User: The target is a 4Fe-4S ferredoxin from Chloroflexota: MNGMLSVDAKKCMGCYACEIACKEVHGIPPEKLSWIKVVRSDAASSEAEKRGHYLLMVCVHCASPPCVEACPEGVIAQREDGIVLIDSADCTGCELCMEACPYGAIFFSEEDGVAFKCDLCLERVERELWPSCVQHCFAQAFCFEPVG

The starting design is a 72-residue minibinder: QLVEIMRAALVRHFGKYSDRAARRLMSMSDRELLSFRPQWSKAEDDETRRQILKDNLGMTDSDSDRLLRDMN

In silico complex, binder last:
Amino acid sequence: MNGMLSVDAKKCMGCYACEIACKEVHGIPPEKLSWIKVVRSDAASSEAEKRGHYLLMVCVHCASPPCVEACPEGVIAQREDGIVLIDSADCTGCELCMEACPYGAIFFSEEDGVAFKCDLCLERVERELWPSCVQHCFAQAFCFEPVG
Amino acid sequence: QLVEIMRAALVRHFGKYSDRAARRLMSMSDRELLSFRPQWSKAEDDETRRQILKDNLGMTDSDSDRLLRDMN
């Protein structure tokens, strides 16, 4: 049990609906990064079993988040409900949280000099709706387990 | 509305392989599209996936094989 969101990358078919949905719900312009990223991996080799060709860089809102421990400024915190948030306005740009995240799910804005990450669509989840990426994933590669 | 982001992404994705699939996806009701999704997500082999593509999107075996090859 790693977090509130689990990902089965083998199911991903690379349609990128989740990135588009993330931008739409957060008002992110098309030319900027979404708070999740899907990457096609051409380095995958043939094996006896099928293997997915996509890596989903998405925050799972860890039960024990290493990014919280890594932030020297204390701007990353886990809420009581398990959602892990970053206050990017107070971020100093040290990037230690990015190195600490095992999922590569913390991104950096070169323009603003700060880290940013998924907020699990907090506003939607508080209204008992699914995160937008989960709702729009055709392959159902995500499983969302709310606490409470 | 609810599934329009998903529909647009699917039209782009499957349309790379089949114009018929793209047209079918554009014409699907929200109910039909949401019925298609669990069939796809539960499929565990390419023979099942090929049949799902045929039944839901009208894809030929040739177009389906190109898509499935790219997924592997």

Where do they meet?

Advisor: The binder's first helix lies across target Met13, Cys15, Ala17, Ile20, Ala21, Glu24, His136 and Phe138. Its third helix meets target Met13, Gln135, Phe138 and Gln140, and its tail reaches target Arg40, Lys50 and His53. All structures and binding outcomes here are computational predictions, not measurements.

User: Binder Arg37 hydrogen-bonds to target Gln135's backbone and touches Phe138 and Gln140, while binder Ser41 hydrogen-bonds to Gln140. What does R37E/S41E do?

Advisor: Predicted binding is much weaker, and no reliable pose emerges. Two negative charges may suit this patch poorly, though their effects cannot be separated.

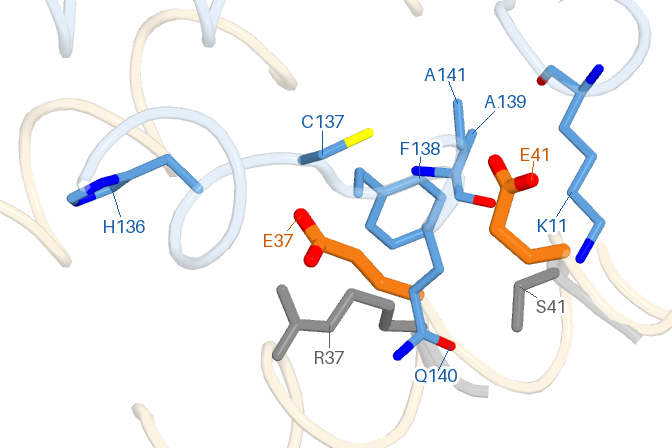
R37E/S41E overlaid on the earlier pose, with old side chains gray, new ones orange, and target residues, including Phe138 and Gln140, blue. Each close-up shows one of several predicted models, with close polar atoms joined by dashes; the text goes by what most predictions agree on, which may be fewer bonds.

User: What about D46K? Binder Asp46 makes no consistent target contact.

Advisor: It is expected to hurt. Lysine also finds no lasting partner, although binder Met71 gains contact with target Met13. The contacts don't explain the loss.

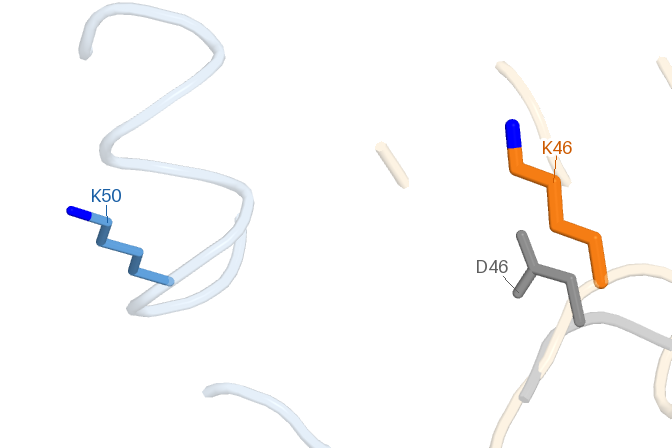
D46K near target Lys50.

User: Binder Met6 rests against target His136 and Phe138, and binder Asn72 touches target Lys50 and bonds through its backbone to His53. How does M6L/N72Q fare?

Advisor: It is a far poorer predicted binder, with no dependable placement. Branched leucine may fit worse than flexible methionine, but either substitution could be responsible.

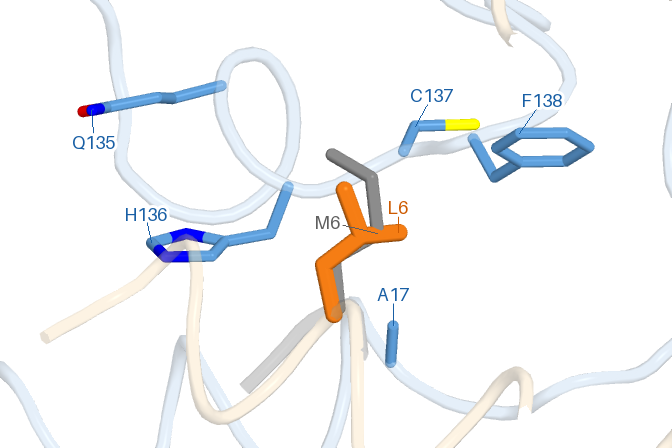
M6L overlaid on the earlier pose, near target His136 and Phe138.

User: And M71I? Binder Met71 only grazes target Met13, Arg51 and His53.

Advisor: Predicted binding is essentially unchanged. Isoleucine settles against target Met13, apparently adding little, so the starting design remains the baseline.

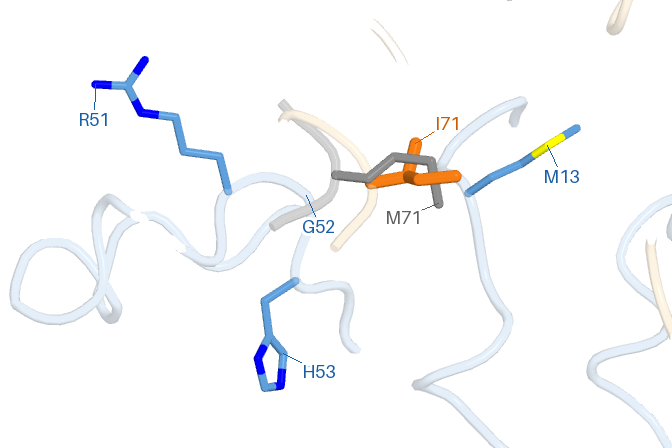
M71I with target Met13, Arg51 and His53.

User: Binder Ala9 sits against target Cys15 and Ala17, and binder Phe14 against target Met13. What happens with A9T/F14H?

Advisor: The predicted effect is strongly negative, and the pose becomes uncertain. Threonine may crowd a tight spot, or histidine may be too polar for its methionine neighbor.

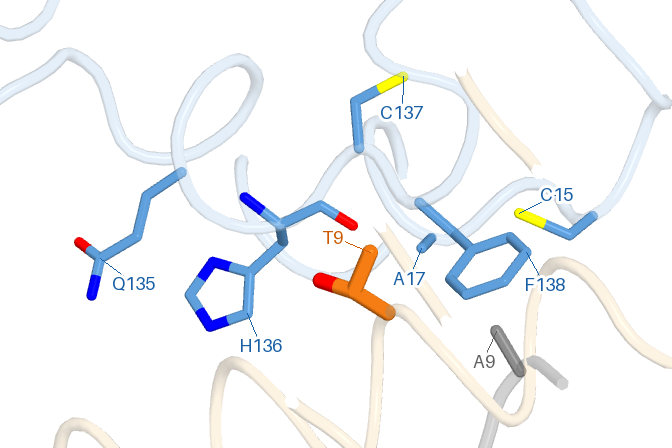
A9T overlaid on the earlier pose, near target Cys15 and Ala17.

User: What does D46N do to the design, given that binder Asp46 has no regular partner?

Advisor: Predicted binding is weaker. Asparagine stays unengaged too, while binder Met71's backbone gains a hydrogen bond to target His53. Both replacements at position 46 remove a negative charge, which may matter at a distance or within the binder.

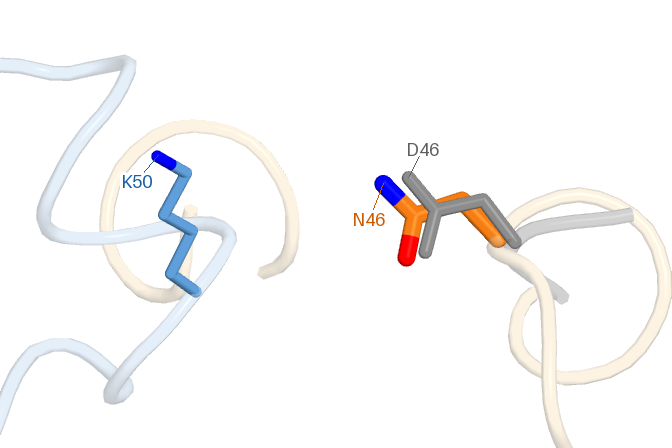
D46N near target Lys50.

User: Binder Phe36, in the third helix, leans on target Phe138. What about F36G?

Advisor: It is expected to help, and this design becomes the baseline. Glycine hardly reaches target Phe138, but binder Leu33 now does, and binder Arg37 loses its bond to target Gln135. Removing the ring may let the helix settle more comfortably.

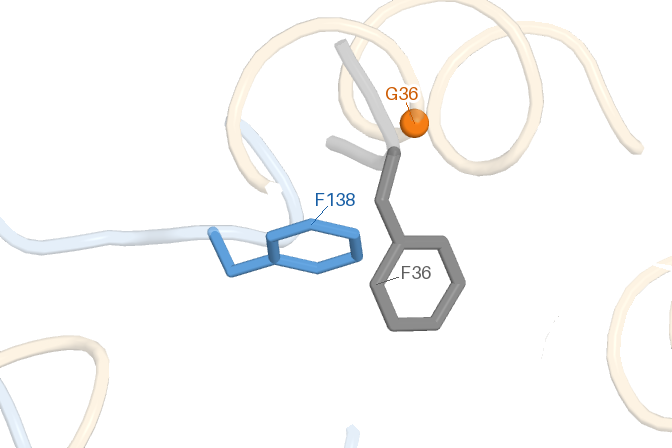
F36G beside target Phe138.

User: In this baseline, binder Met6 contacts target His136 and Phe138, and binder Met71 contacts target Met13. How does M6I/M71S compare?

Advisor: Predicted binding is far weaker, with no trustworthy pose. Branching at position 6 is again a suspect, though serine also removes a hydrophobic side chain from the tail.

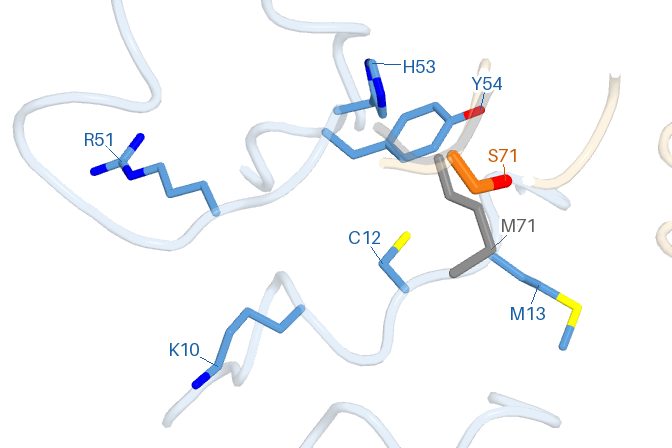
M71S with target Met13, Arg51 and His53.

User: Binder Leu2, in the opening loop, brushes target Gln135 and His136. What does L2S do?

Advisor: The predicted effect is neutral, so leucine stays. Serine hydrogen-bonds through its backbone to target His136, an interaction that probably needs no particular side chain.

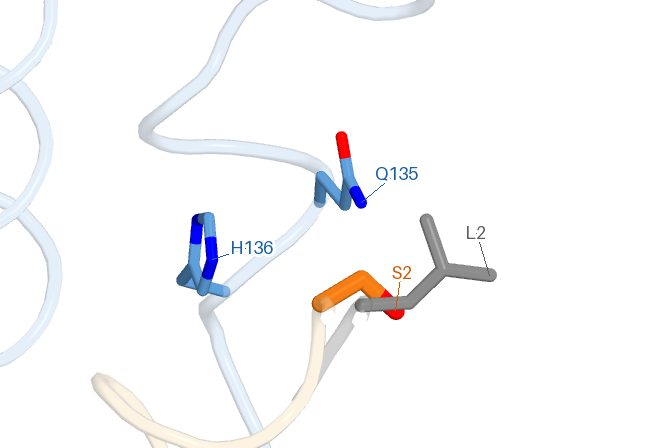
L2S beside target Gln135 and His136.

User: Binder Val3 has no stable target contact. Binder His13 touches target Met13, Gly14 and Cys15, hydrogen-bonding to the backbones of the first two. What about V3Y/H13F?

Advisor: Predicted binding is stronger, and both substitutions join the baseline. Tyr3 lies against target Gln135, while Phe13 keeps histidine's neighbors without its hydrogen bonds. Binder Arg37 regains its bond to Gln135, and binder Leu33 leaves target Phe138. Added aromatic contact plausibly helps, but neither ring can be credited alone.

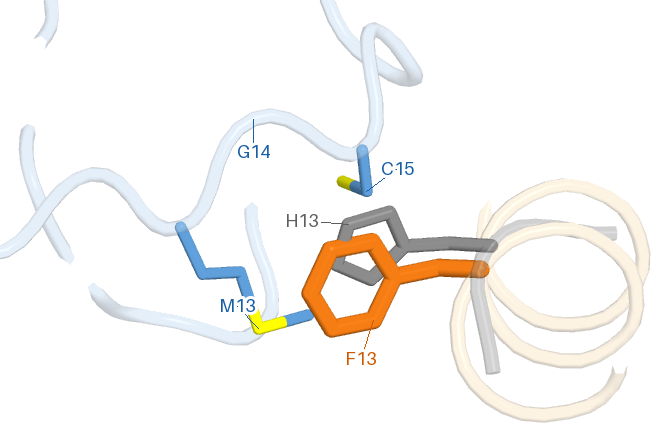
H13F against target Met13, Gly14 and Cys15.

User: Binder Leu2's backbone now bonds to target Gln135, and binder Phe13 covers target Met13 through Cys15. How does L2P/F13Y fare?

Advisor: This design is a better predicted binder and becomes the baseline. Pro2 keeps the backbone bond, and Tyr13 keeps the ring contacts while adding a hydrogen bond to target Met13's backbone. That bond, a stiffer loop from proline, or both may account for the gain.

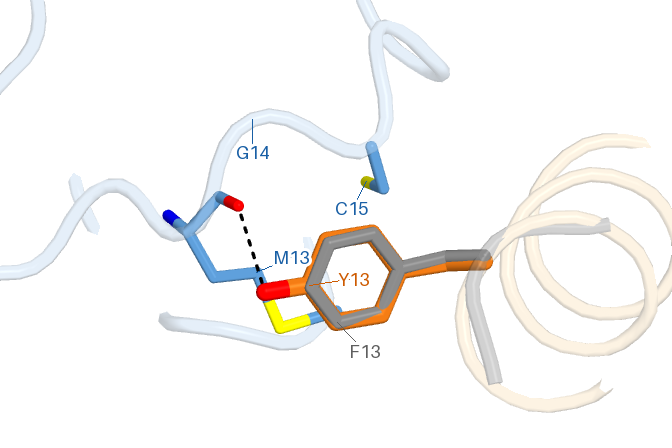
F13Y against target Met13, Gly14 and Cys15.

User: Binder Arg37 engages target Gln135, Phe138 and Gln140, and binder Pro38 skims Gln140. What follows from R37M/P38T?

Advisor: The pair is expected to hurt greatly. The binder takes a different pose, with Met37 against target Ala17, Ile20 and Phe138, and Thr38 against target Glu24. Arginine's contacts or proline's rigidity may have held the earlier orientation.

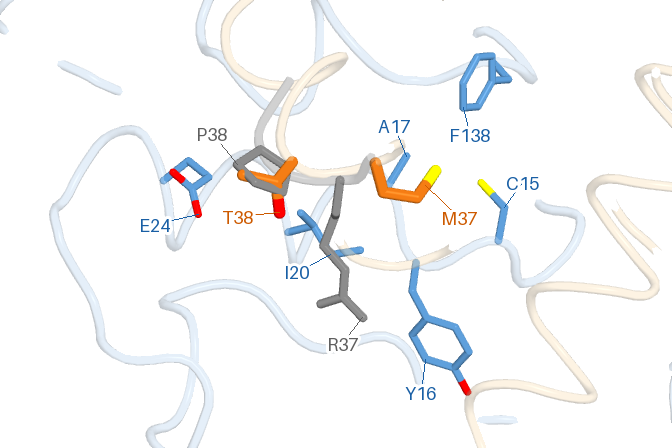
R37M/P38T near target Ala17, Ile20, Glu24 and Phe138, with the old binder overlaid on the new pose.

User: And Y13M? Binder Tyr13 covers target Met13, Gly14 and Cys15 and bonds to the backbone there.

Advisor: The predicted effect is negative. The new methionine touches target Met13 and Cys15 but loses Gly14 and the hydrogen bond. Elsewhere, binder Arg37 bonds to target Cys137's backbone, binder Met71 meets target Met13, and binder Ser41 stops resting against target Gln140. A flat ring with a hydroxyl seems to suit this loop better.

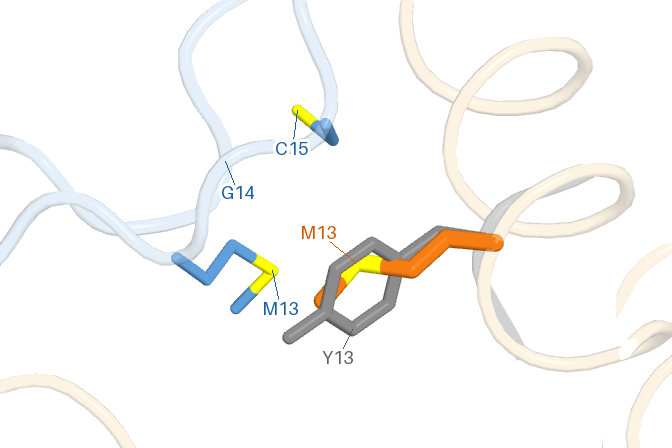
Y13M beside target Met13, Gly14 and Cys15.

User: Binder Leu10, in the first helix, touches target Phe138. What does L10F do?

Advisor: Predicted binding is much weaker. The ring reaches target Met13 and Cys15 as well as Phe138, but binder Ala9 loses Cys15 and binder Phe14 loses Met13, which binder Met71 now touches. Binder Arg37 shifts its bonding from target Gln135's backbone to those of Cys137 and Phe138. The larger side chain probably displaces its neighbors.

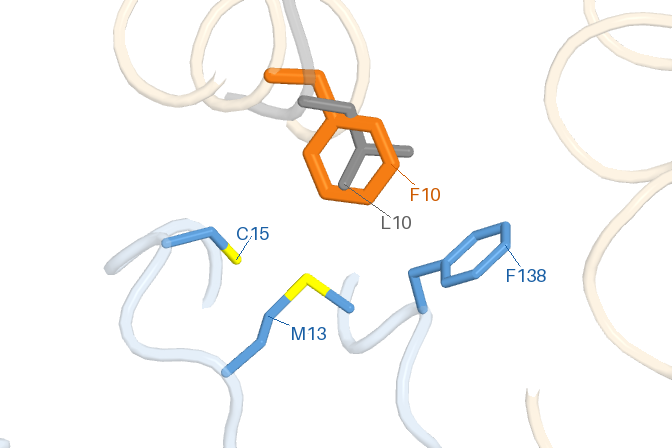
L10F among target Met13, Cys15 and Phe138.

User: Binder Met6 touches target His136 and Phe138, with a backbone bond to His136, and binder Arg37 spans target Gln135, Phe138 and Gln140. How about M6L/R37K?

Advisor: It is a much poorer predicted binder and cannot be placed reliably. Lysine keeps the charge but lacks arginine's broad hydrogen-bonding group. That may matter, although M6L could explain the loss by itself.

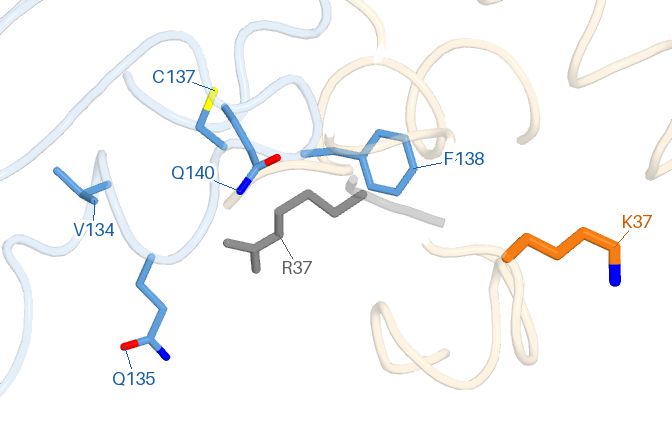
R37K overlaid on the earlier pose, near target Gln135, Phe138 and Gln140.

User: Binder Ile5 nestles among target Ile20, Ala21, Glu24 and His136, and binder Arg37 has the contacts just described. What happens with I5V/R37V?

Advisor: The predicted effect is sharply negative. Val5 contacts target Tyr16 instead, and Val37 touches target His136, Cys137 and Phe138 without a hydrogen bond. One or both valines may be too short for the original partners.

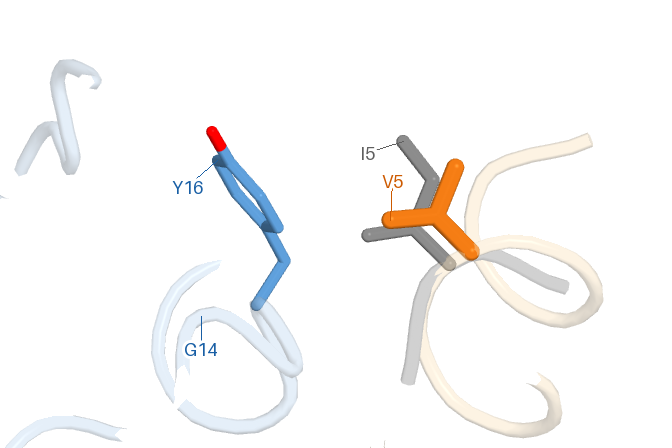
I5V near target Gly14 and Tyr16, with the old binder overlaid on the new pose.

User: Binder Pro38 lightly touches target Gln140, and binder Asp70's backbone bonds to target Arg40. What about P38V/D70E?

Advisor: Predicted binding is about the same, and the baseline stands. Val38 has no persistent contact, Glu70 only brushes target Arg40, and binder Met71 picks up target Met13. Both positions appear peripheral.

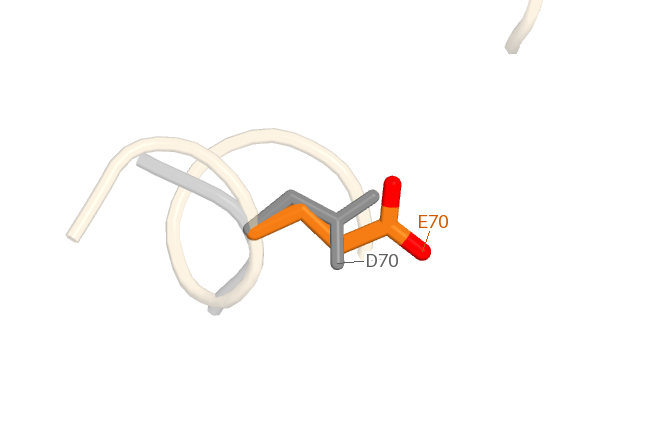
D70E, with no target residue close enough to show.

User: Binder Ile5 contacts target Ile20, Ala21, Glu24 and His136, and binder Ala9 contacts target Cys15 and Ala17. How does I5A/A9V fare?

Advisor: It is expected to hurt severely, leaving no convincing pose. Alanine may leave a gap at position 5, while valine may overfill position 9.

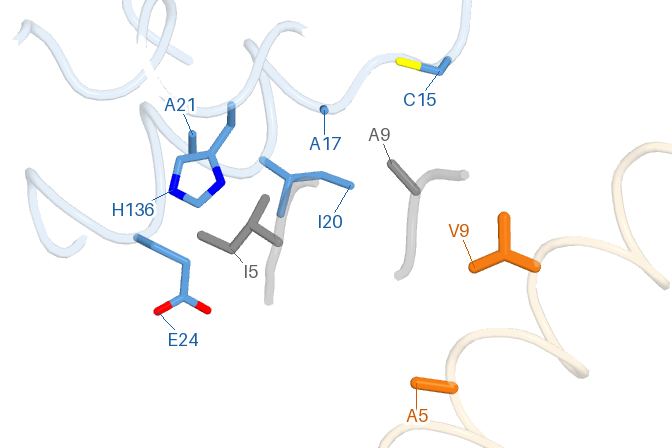
I5A/A9V overlaid on the earlier pose, near target Cys15, Ala17, Ile20 and His136.

User: Which design is best overall?

Advisor: The one carrying L2P/V3Y/H13Y/F36G, whose predicted binding is far stronger than the starting design's, with a confidently modelled interface: QPYEIMRAALVRYFGKYSDRAARRLMSMSDRELLSGRPQWSKAEDDETRRQILKDNLGMTDSDSDRLLRDMN

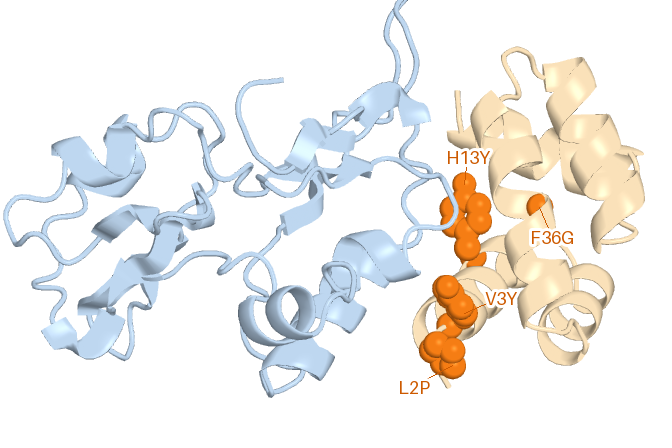
The final complex, with the target pale blue, the binder pale orange, and side chains that differ from the start as orange spheres.

User: What does this target want from a binder?

Advisor: The predictions favor a closely fitted hydrophobic face on the binder's first helix: Ile5 against target Ile20 and Ala21, flexible Met6 against target His136 and Phe138, small Ala9 by target Cys15, Leu10 on target Phe138, and Phe14 on target Met13. Binder position 13 does best with an aromatic ring that can hydrogen-bond. On the third helix, they favor glycine over phenylalanine at 36, with Arg37, Trp40 and Ser41 retained around target Phe138 and Gln140. Binder Pro2 and Tyr3 meet target Gln135, though each arrives alongside another substitution.

The predictions disfavor phenylalanine at binder position 10 and removing Asp46's charge. Every design altering binder Ile5, Met6, Ala9 or Arg37 is also a far poorer predicted binder. Those substitutions all come in pairs, so each residue's importance is inferred, but the safer choice is to keep all four.